The binder covered a patch of the NFACT RNA-binding domain-containing protein, from a viral metagenome, where a helix bearing positively charged side chains lies beside a strand and a proline-containing loop.

Target sequence: MITKNIFVPAVSREIEFYIGENAQDNFDMIDMCKPIDIWFHLHNTSSCHVIANMPGDQNYNRRQISKIIIQGAQCCKEHSKLRSSKDVEIIYTRLTNITKTHVIGQVNARESKIMTI

Starting binder, a 92-residue minibinder: QSWKDLSPEEFLVALQAAEDYVLDAVDEAKAAGDTSKATIKRVRTNAFDTYIEQSGLGSPQEVARAVAELPESQRIQYDPEFLEMLERRAKQ

Structure prediction before any mutation:
């Protein structure tokens, strides 16, 4: 498991991101993170999971949240086989919408959104 | 405070404030019924120039050029239309 701290100007602080290095990490990250945290994965292809540790003591507006999401999507892309590709689709959702399956490292994601970067 | 006196993090925060000001100006223009592409581009540029001049950061062109020097990893966090406007402003 890799932990990255990225300064996000919109919130004037570092935001912490977890990056899974294997299937077990991906499940362990879900267990240690909050329902409001944001999960990232490549759309329709295998990749590491990324989770943004969302500050729970602040109600960020849409623009602020979108700036954190951009960084999480970039983390996911940069640690993937598509890191040098254009127009990579990243799927993301809140952890409250993630359910583990019986196959380690595999999840079902509800109400997910797609960002292209 | 001039952009040259800002730390790298302070510059990124100031740039975020400029983006917010510009996006608010665009939202106001759209709410007033001004939806033509040409009008919105003018609003974006004028709002940027106004914000930079009023904040004392320096010349709008110099600030736009400073943004062009940022790594892609830092630029990706800003609105694409805002960045496109800055690229044009840097060349003027």

The binder met this surface with its first and fourth helices. All structures and outcomes here were computed, and none was tested experimentally. Each variant carried substitutions in the binder and was compared with the reference, the best design so far.

## Asparagine at 24

The first variant had asparagine in place of Asp24, which formed a salt bridge with the target's Arg63. Predicted affinity was far lower, and no reliable complex emerged. Asparagine keeps aspartate's shape without its charge, so the charge probably mattered.

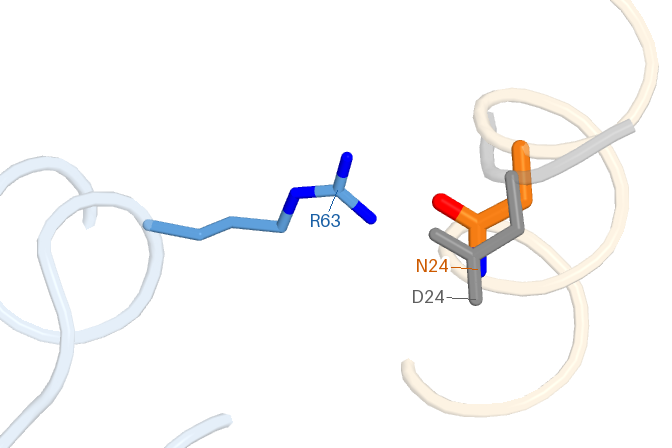
Asparagine (orange) in place of the binder's Asp24 (gray), with the target's Arg63 (blue). Each close-up shows one of several predicted models, with close polar atoms joined by dashes; a bond that most other predictions lack is treated as absent in the text.

## Glutamate at 20

Asp20 also paired with the target's Arg63. With glutamate in its place, the binder was predicted to bind more weakly. Glu20 kept the salt bridge and packed against Arg63, while the binder's Ile76 reached the target's Ile117. These added contacts did not explain the decline.

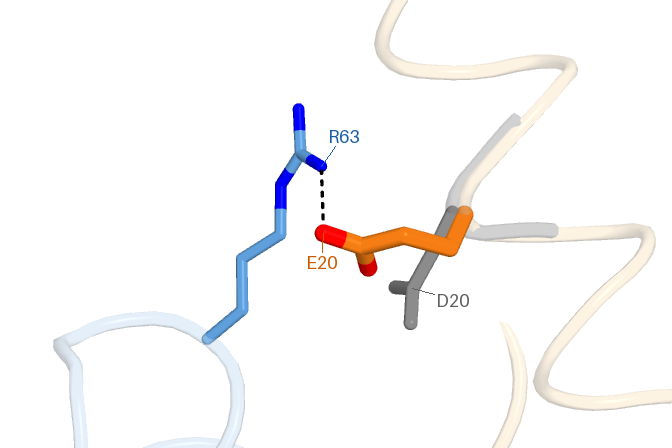
Glutamate in place of Asp20, with the target's Arg63.

## Valine at 9, tryptophan at 76

This variant had valine in place of Glu9 and tryptophan in place of Ile76, residues that had rested on the target's Phe7 and Ile70, respectively. The calculation strongly disfavored it and left the binding mode uncertain. Tryptophan may have been too bulky, but either substitution could have been responsible.

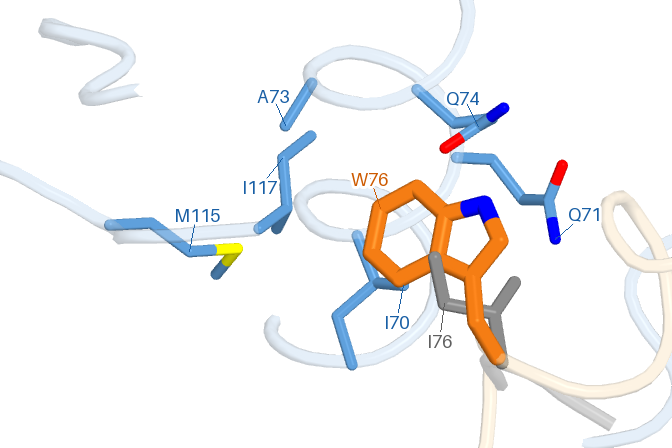
Tryptophan in place of Ile76, with target residues including Ile70, Gln74 and Ile117.

## Phenylalanine at 23

Phenylalanine was put in place of Leu23, which lay against the target's Arg63. Predicted affinity hardly changed, and leucine stayed. The ring preserved that contact, although the binder's Asp20 lost its salt bridge. Either hydrophobic side chain could apparently cover the arginine.

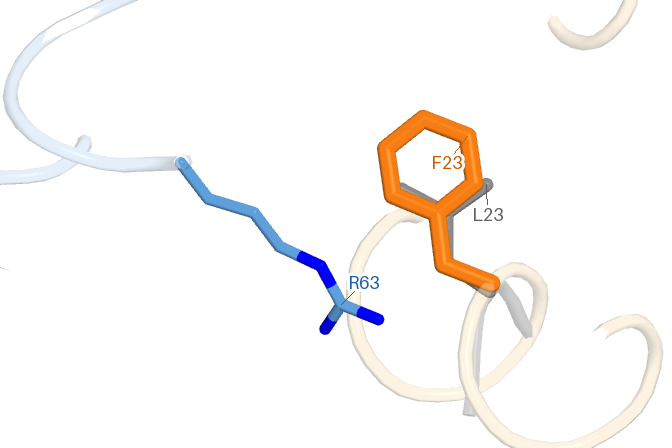
Phenylalanine in place of Leu23, with the target's Arg63.

## Asparagine at 20

Asparagine in place of Asp20 removed a negative charge paired with the target's Arg63. This variant was predicted to bind more tightly and became the reference. Asn20 only grazed Arg63, and the binder's Ile76 left the target's Ile70. With the binder's Asp24 and Asp27 already engaging the arginine, another acid may have been superfluous, and removing it may have eased repulsion along the helix.

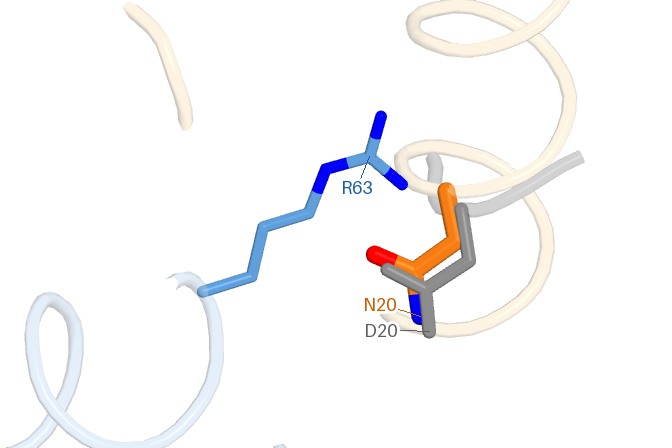
Asparagine in place of Asp20, with the target's Arg63.

## Valine at 12, serine at 13

Leu12 touched the target's Pro9, and Val13 touched both Phe7 and Pro9. Valine in place of Leu12, with serine in place of Val13, was expected to reduce affinity sharply. The binder could not be placed reliably. Both substitutions removed nonpolar surface, probably leaving these target rings poorly covered.

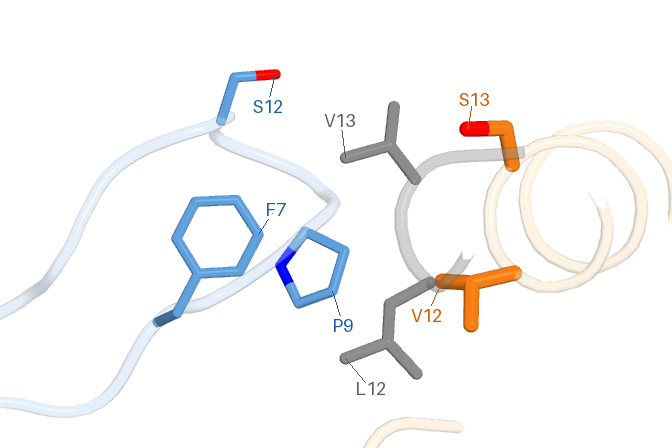
Valine in place of Leu12 and serine in place of Val13, with the target's Phe7, Pro9 and Ser12.

## Histidine at 16 and 20

Histidine was introduced in place of both Gln16, which lay on the target's Pro9 and Ala10, and Asn20, at the edge of its Arg63. Binding was predicted to be much weaker, with no dependable structure. The rings may have fitted poorly, though their effects could not be separated.

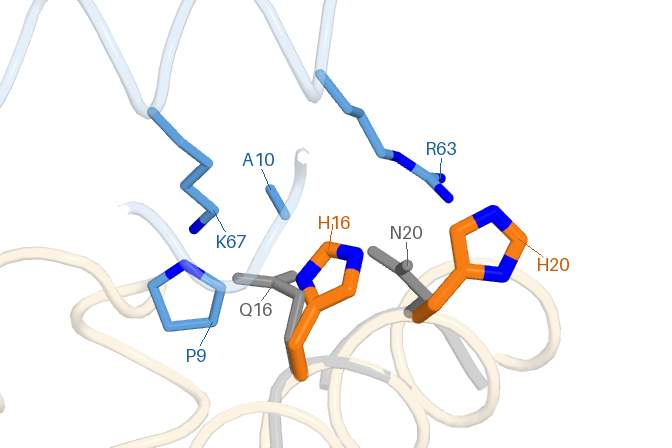
Histidines in place of Gln16 and Asn20, with the target's Pro9, Ala10, Arg63 and Lys67.

## Phenylalanine at 12, serine at 20

The next variant had phenylalanine in place of Leu12, a neighbor of the target's Pro9, and serine in place of Asn20, which skimmed its Arg63. It was heavily disfavored by the calculation, and its position on the target was unresolved. Crowding at Pro9 was one possible cause, but serine could also have contributed.

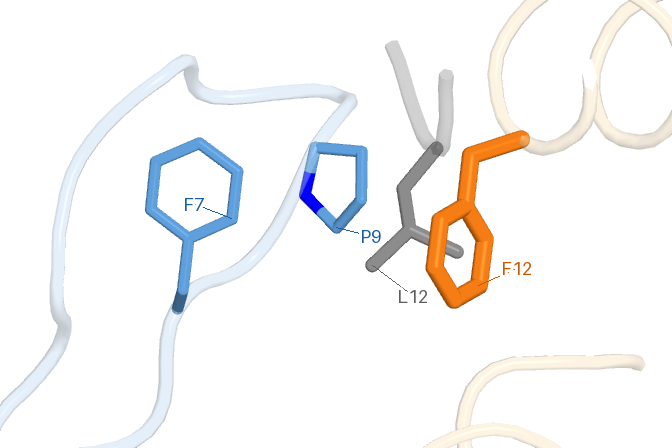
Phenylalanine in place of Leu12, with the target's Phe7 and Pro9.

## Alanine at 62

Alanine was tried in place of Glu62, a third-helix residue with no lasting target contact. Predicted affinity was essentially unchanged, and glutamate remained. Alanine made no lasting contact either, as befits a position outside the interface.

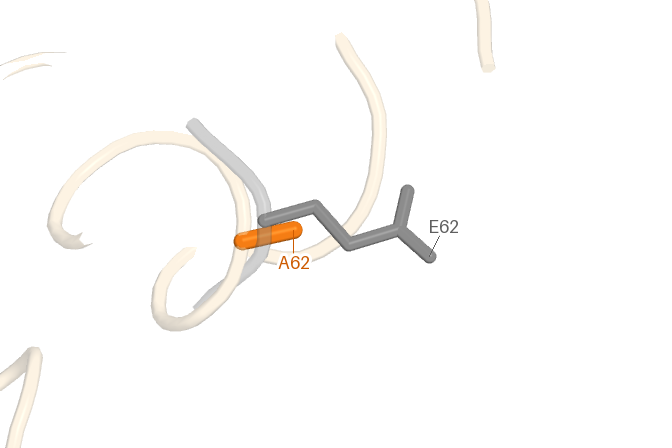
Alanine in place of Glu62, with no target residue near enough to draw.

## Glutamate at 24

Glutamate in place of Asp24 lengthened the side chain paired with the target's Arg63. It was predicted to weaken binding greatly and yielded no trustworthy complex. Because the charge was conserved, its exact placement seemed to matter too.

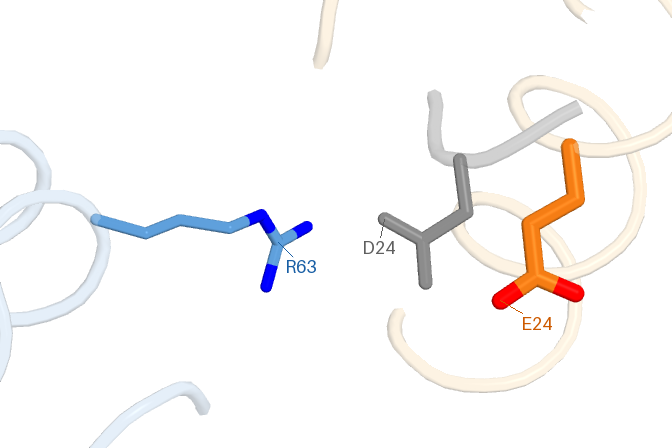
Glutamate in place of Asp24, with the target's Arg63.

## Arginine at 9

Glu9 rested on the target's Phe7, close to the like charge of the target's Glu14. Arginine in place of Glu9 was expected to enhance affinity, and this variant became the reference. Arg9 packed against both residues and formed a salt bridge with Glu14, while the binder's Asn20 gained a backbone hydrogen bond with the target's Arg63. Turning repulsion into attraction probably explained the gain.

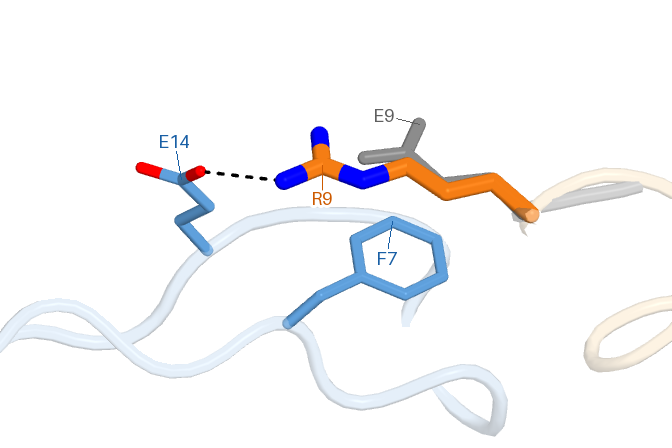
Arginine in place of Glu9, with the target's Phe7 and Glu14.

## Asparagine at 9, lysine at 20

This variant combined asparagine in place of Arg9, which contacted the target's Phe7 and Glu14, with lysine in place of Asn20, hydrogen-bonded to its Arg63. Predicted affinity fell steeply, and no convincing arrangement was found. Losing the salt bridge to Glu14, bringing a positive charge near Arg63, or both could have been the cause.

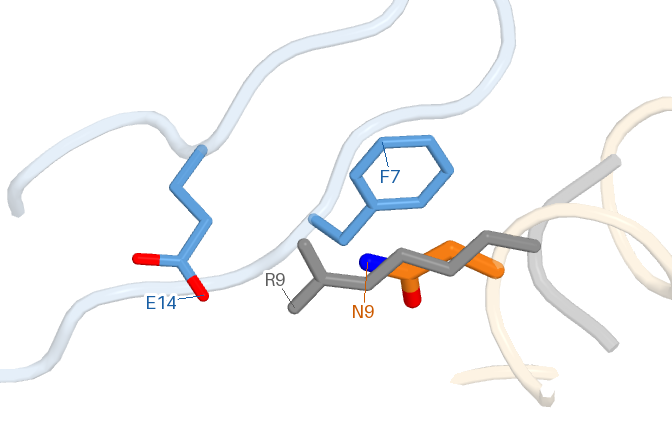
Asparagine in place of Arg9, with the target's Phe7 and Glu14.

## Serine at 27

Serine in place of Asp27 removed another acidic partner of the target's Arg63. The calculation showed no clear preference, so aspartate was retained. Ser27 made no persistent target contact, suggesting that this salt bridge contributed little.

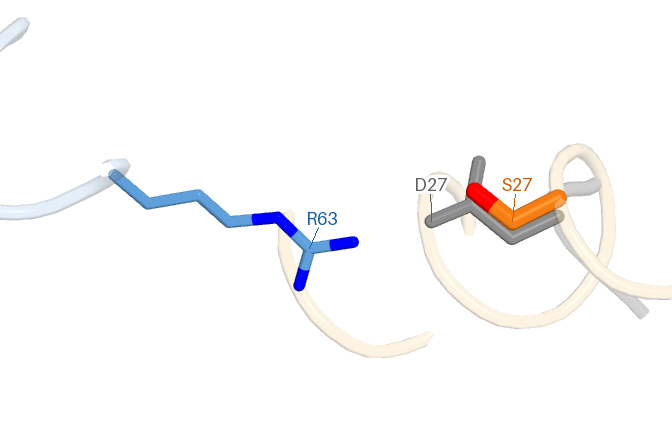
Serine in place of Asp27, with the target's Arg63.

## Leucine at 16

Leucine was put in place of Gln16, which packed against the target's Pro9 and Ala10. The variant was predicted to bind far more weakly. Leu16 kept both contacts, the binder's Asn20 exchanged its backbone hydrogen bond with the target's Arg63 for a different hydrogen bond, and its Ile76 regained the target's Ile70. These shifts did not account for so large a loss, although glutamine's polar amide may have suited the site better.

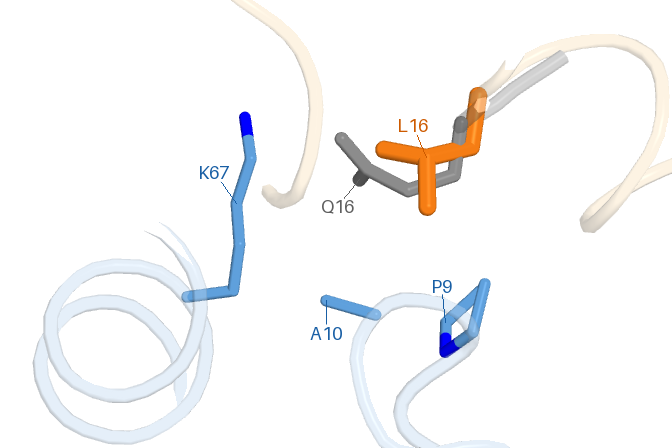
Leucine in place of Gln16, with the target's Pro9, Ala10 and Lys67.

## Methionine at 19

Glu19 formed a salt bridge with the target's Lys67. Methionine in place of Glu19 was expected to reduce affinity severely, and the complex was poorly defined. The neutral side chain presumably left the lysine without a counter-charge.

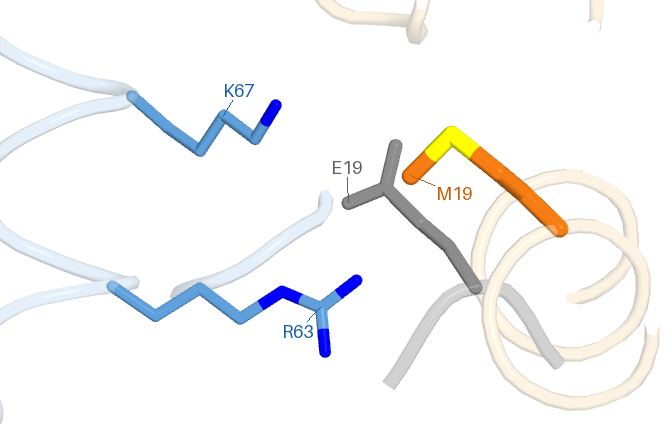
Methionine in place of Glu19, with the target's Arg63 and Lys67.

## Valine at 24

Valine in place of Asp24 put a branched, nonpolar group where the salt bridge to the target's Arg63 had been. Predicted affinity was lower. Val24 made no stable contact, and the interface rearranged. The binder's Glu19 switched from the target's Lys67 to Arg63, while its Asn20 and Leu23 lost their hold on that arginine. The binder's Ser73 gained a backbone hydrogen bond with the target's Gln71, and its Ile76 met the target's Ile70. This reshuffling may explain why valine cost less than asparagine or glutamate.

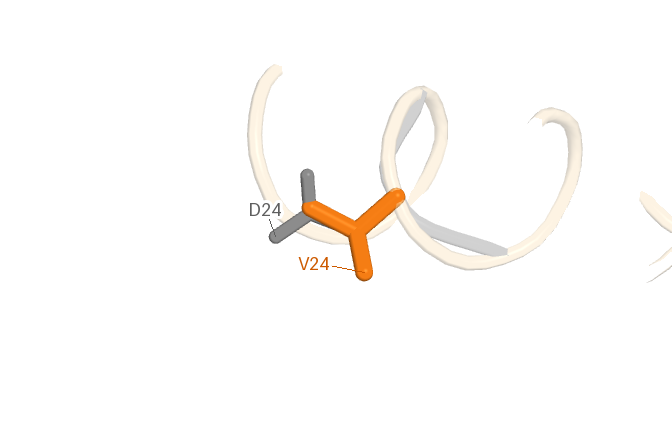
Valine in place of Asp24, with the earlier binder overlaid on the new pose and no target residue near enough to draw.

## Aspartate at 19, alanine at 77

This variant had aspartate in place of Glu19, the partner of the target's Lys67, and alanine in place of Gln77, which touched the target's Pro9 and Gln71 and shared a backbone hydrogen bond with Lys67. It was predicted to bind about as tightly as the reference and was not kept. Asp19 scarcely reached Lys67. Ala77 lost Gln71 but retained the other contacts, and the binder's Val13 left Pro9. Perhaps a nearby negative charge sufficed at position 19, or the substitutions offset each other.

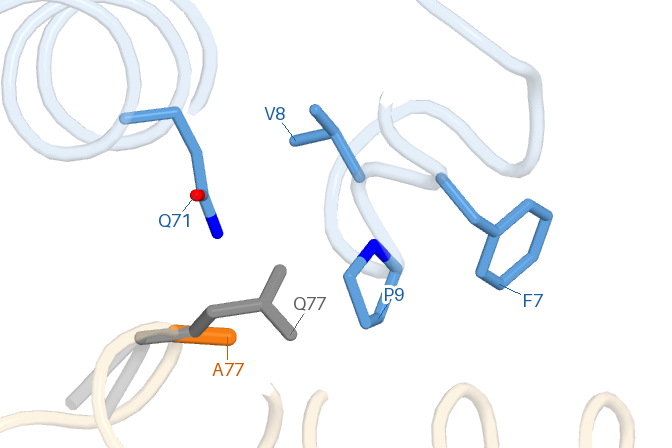
Alanine in place of Gln77, with the target's Phe7, Val8, Pro9 and Gln71.

## Leucine at 76, alanine at 77

In the reference, Ile76 lay against the target's Gln74, and Gln77 contacted its Pro9, Lys67 and Gln71. Leucine in place of Ile76, with alanine in place of Gln77, was predicted to strengthen binding, and both were kept. Leu76 stayed on Gln74, while Ala77 retained the Pro9 contact and the backbone hydrogen bond with Lys67. The binder's Val13 again left Pro9, and its Asp79 gained a salt bridge with Lys67. The pair may have seated the fourth helix better, but neither substitution was tested alone.

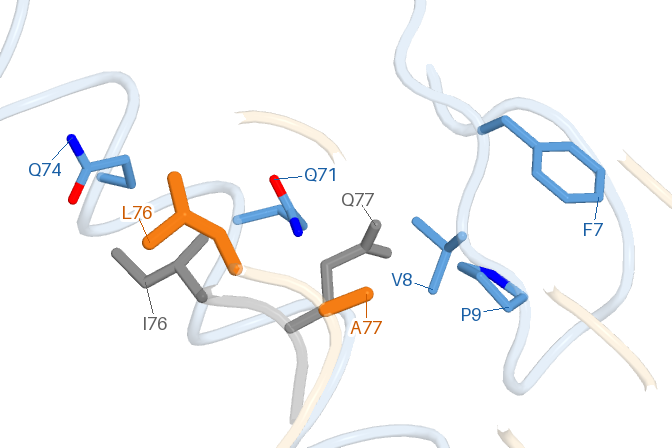
Leucine in place of Ile76 and alanine in place of Gln77, with target residues including Pro9, Gln71 and Gln74.

## What the target wants

That last variant was the best overall. It carried Arg9, Asn20, Leu76 and Ala77, had a confidently modelled interface, and was predicted to bind far more tightly than the starting design.

Final binder: QSWKDLSPREFLVALQAAENYVLDAVDEAKAAGDTSKATIKRVRTNAFDTYIEQSGLGSPQEVARAVAELPESQRLAYDPEFLEMLERRAKQ

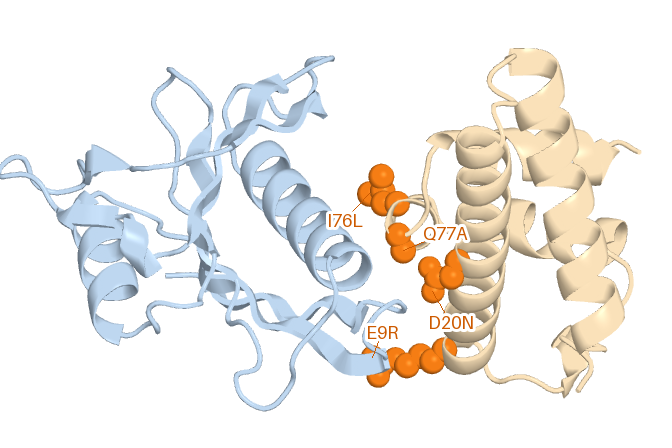
The final complex, with the target pale blue, the binder pale orange and the substituted side chains as orange spheres.

The predictions favored a binder that matched charges selectively: arginine at 9 for the target's Glu14, an acid at 19 for its Lys67, and specifically aspartate at 24 for its Arg63. Neutral asparagine was preferred to either acid at 20, whereas position 23 accepted leucine or phenylalanine and the charge at 27 was dispensable.

Over the target's Phe7, Pro9 and Ala10, the calculations favored keeping the binder's nonpolar Leu12 and Val13, although these were changed only in paired substitutions, and its polar Gln16. Leucine at 76 and alanine at 77 were favored together. The predictions argued against an acid facing the target's Glu14, nonpolar replacements at binder positions 16 and 19, and lengthening or neutralizing the binder's Asp24.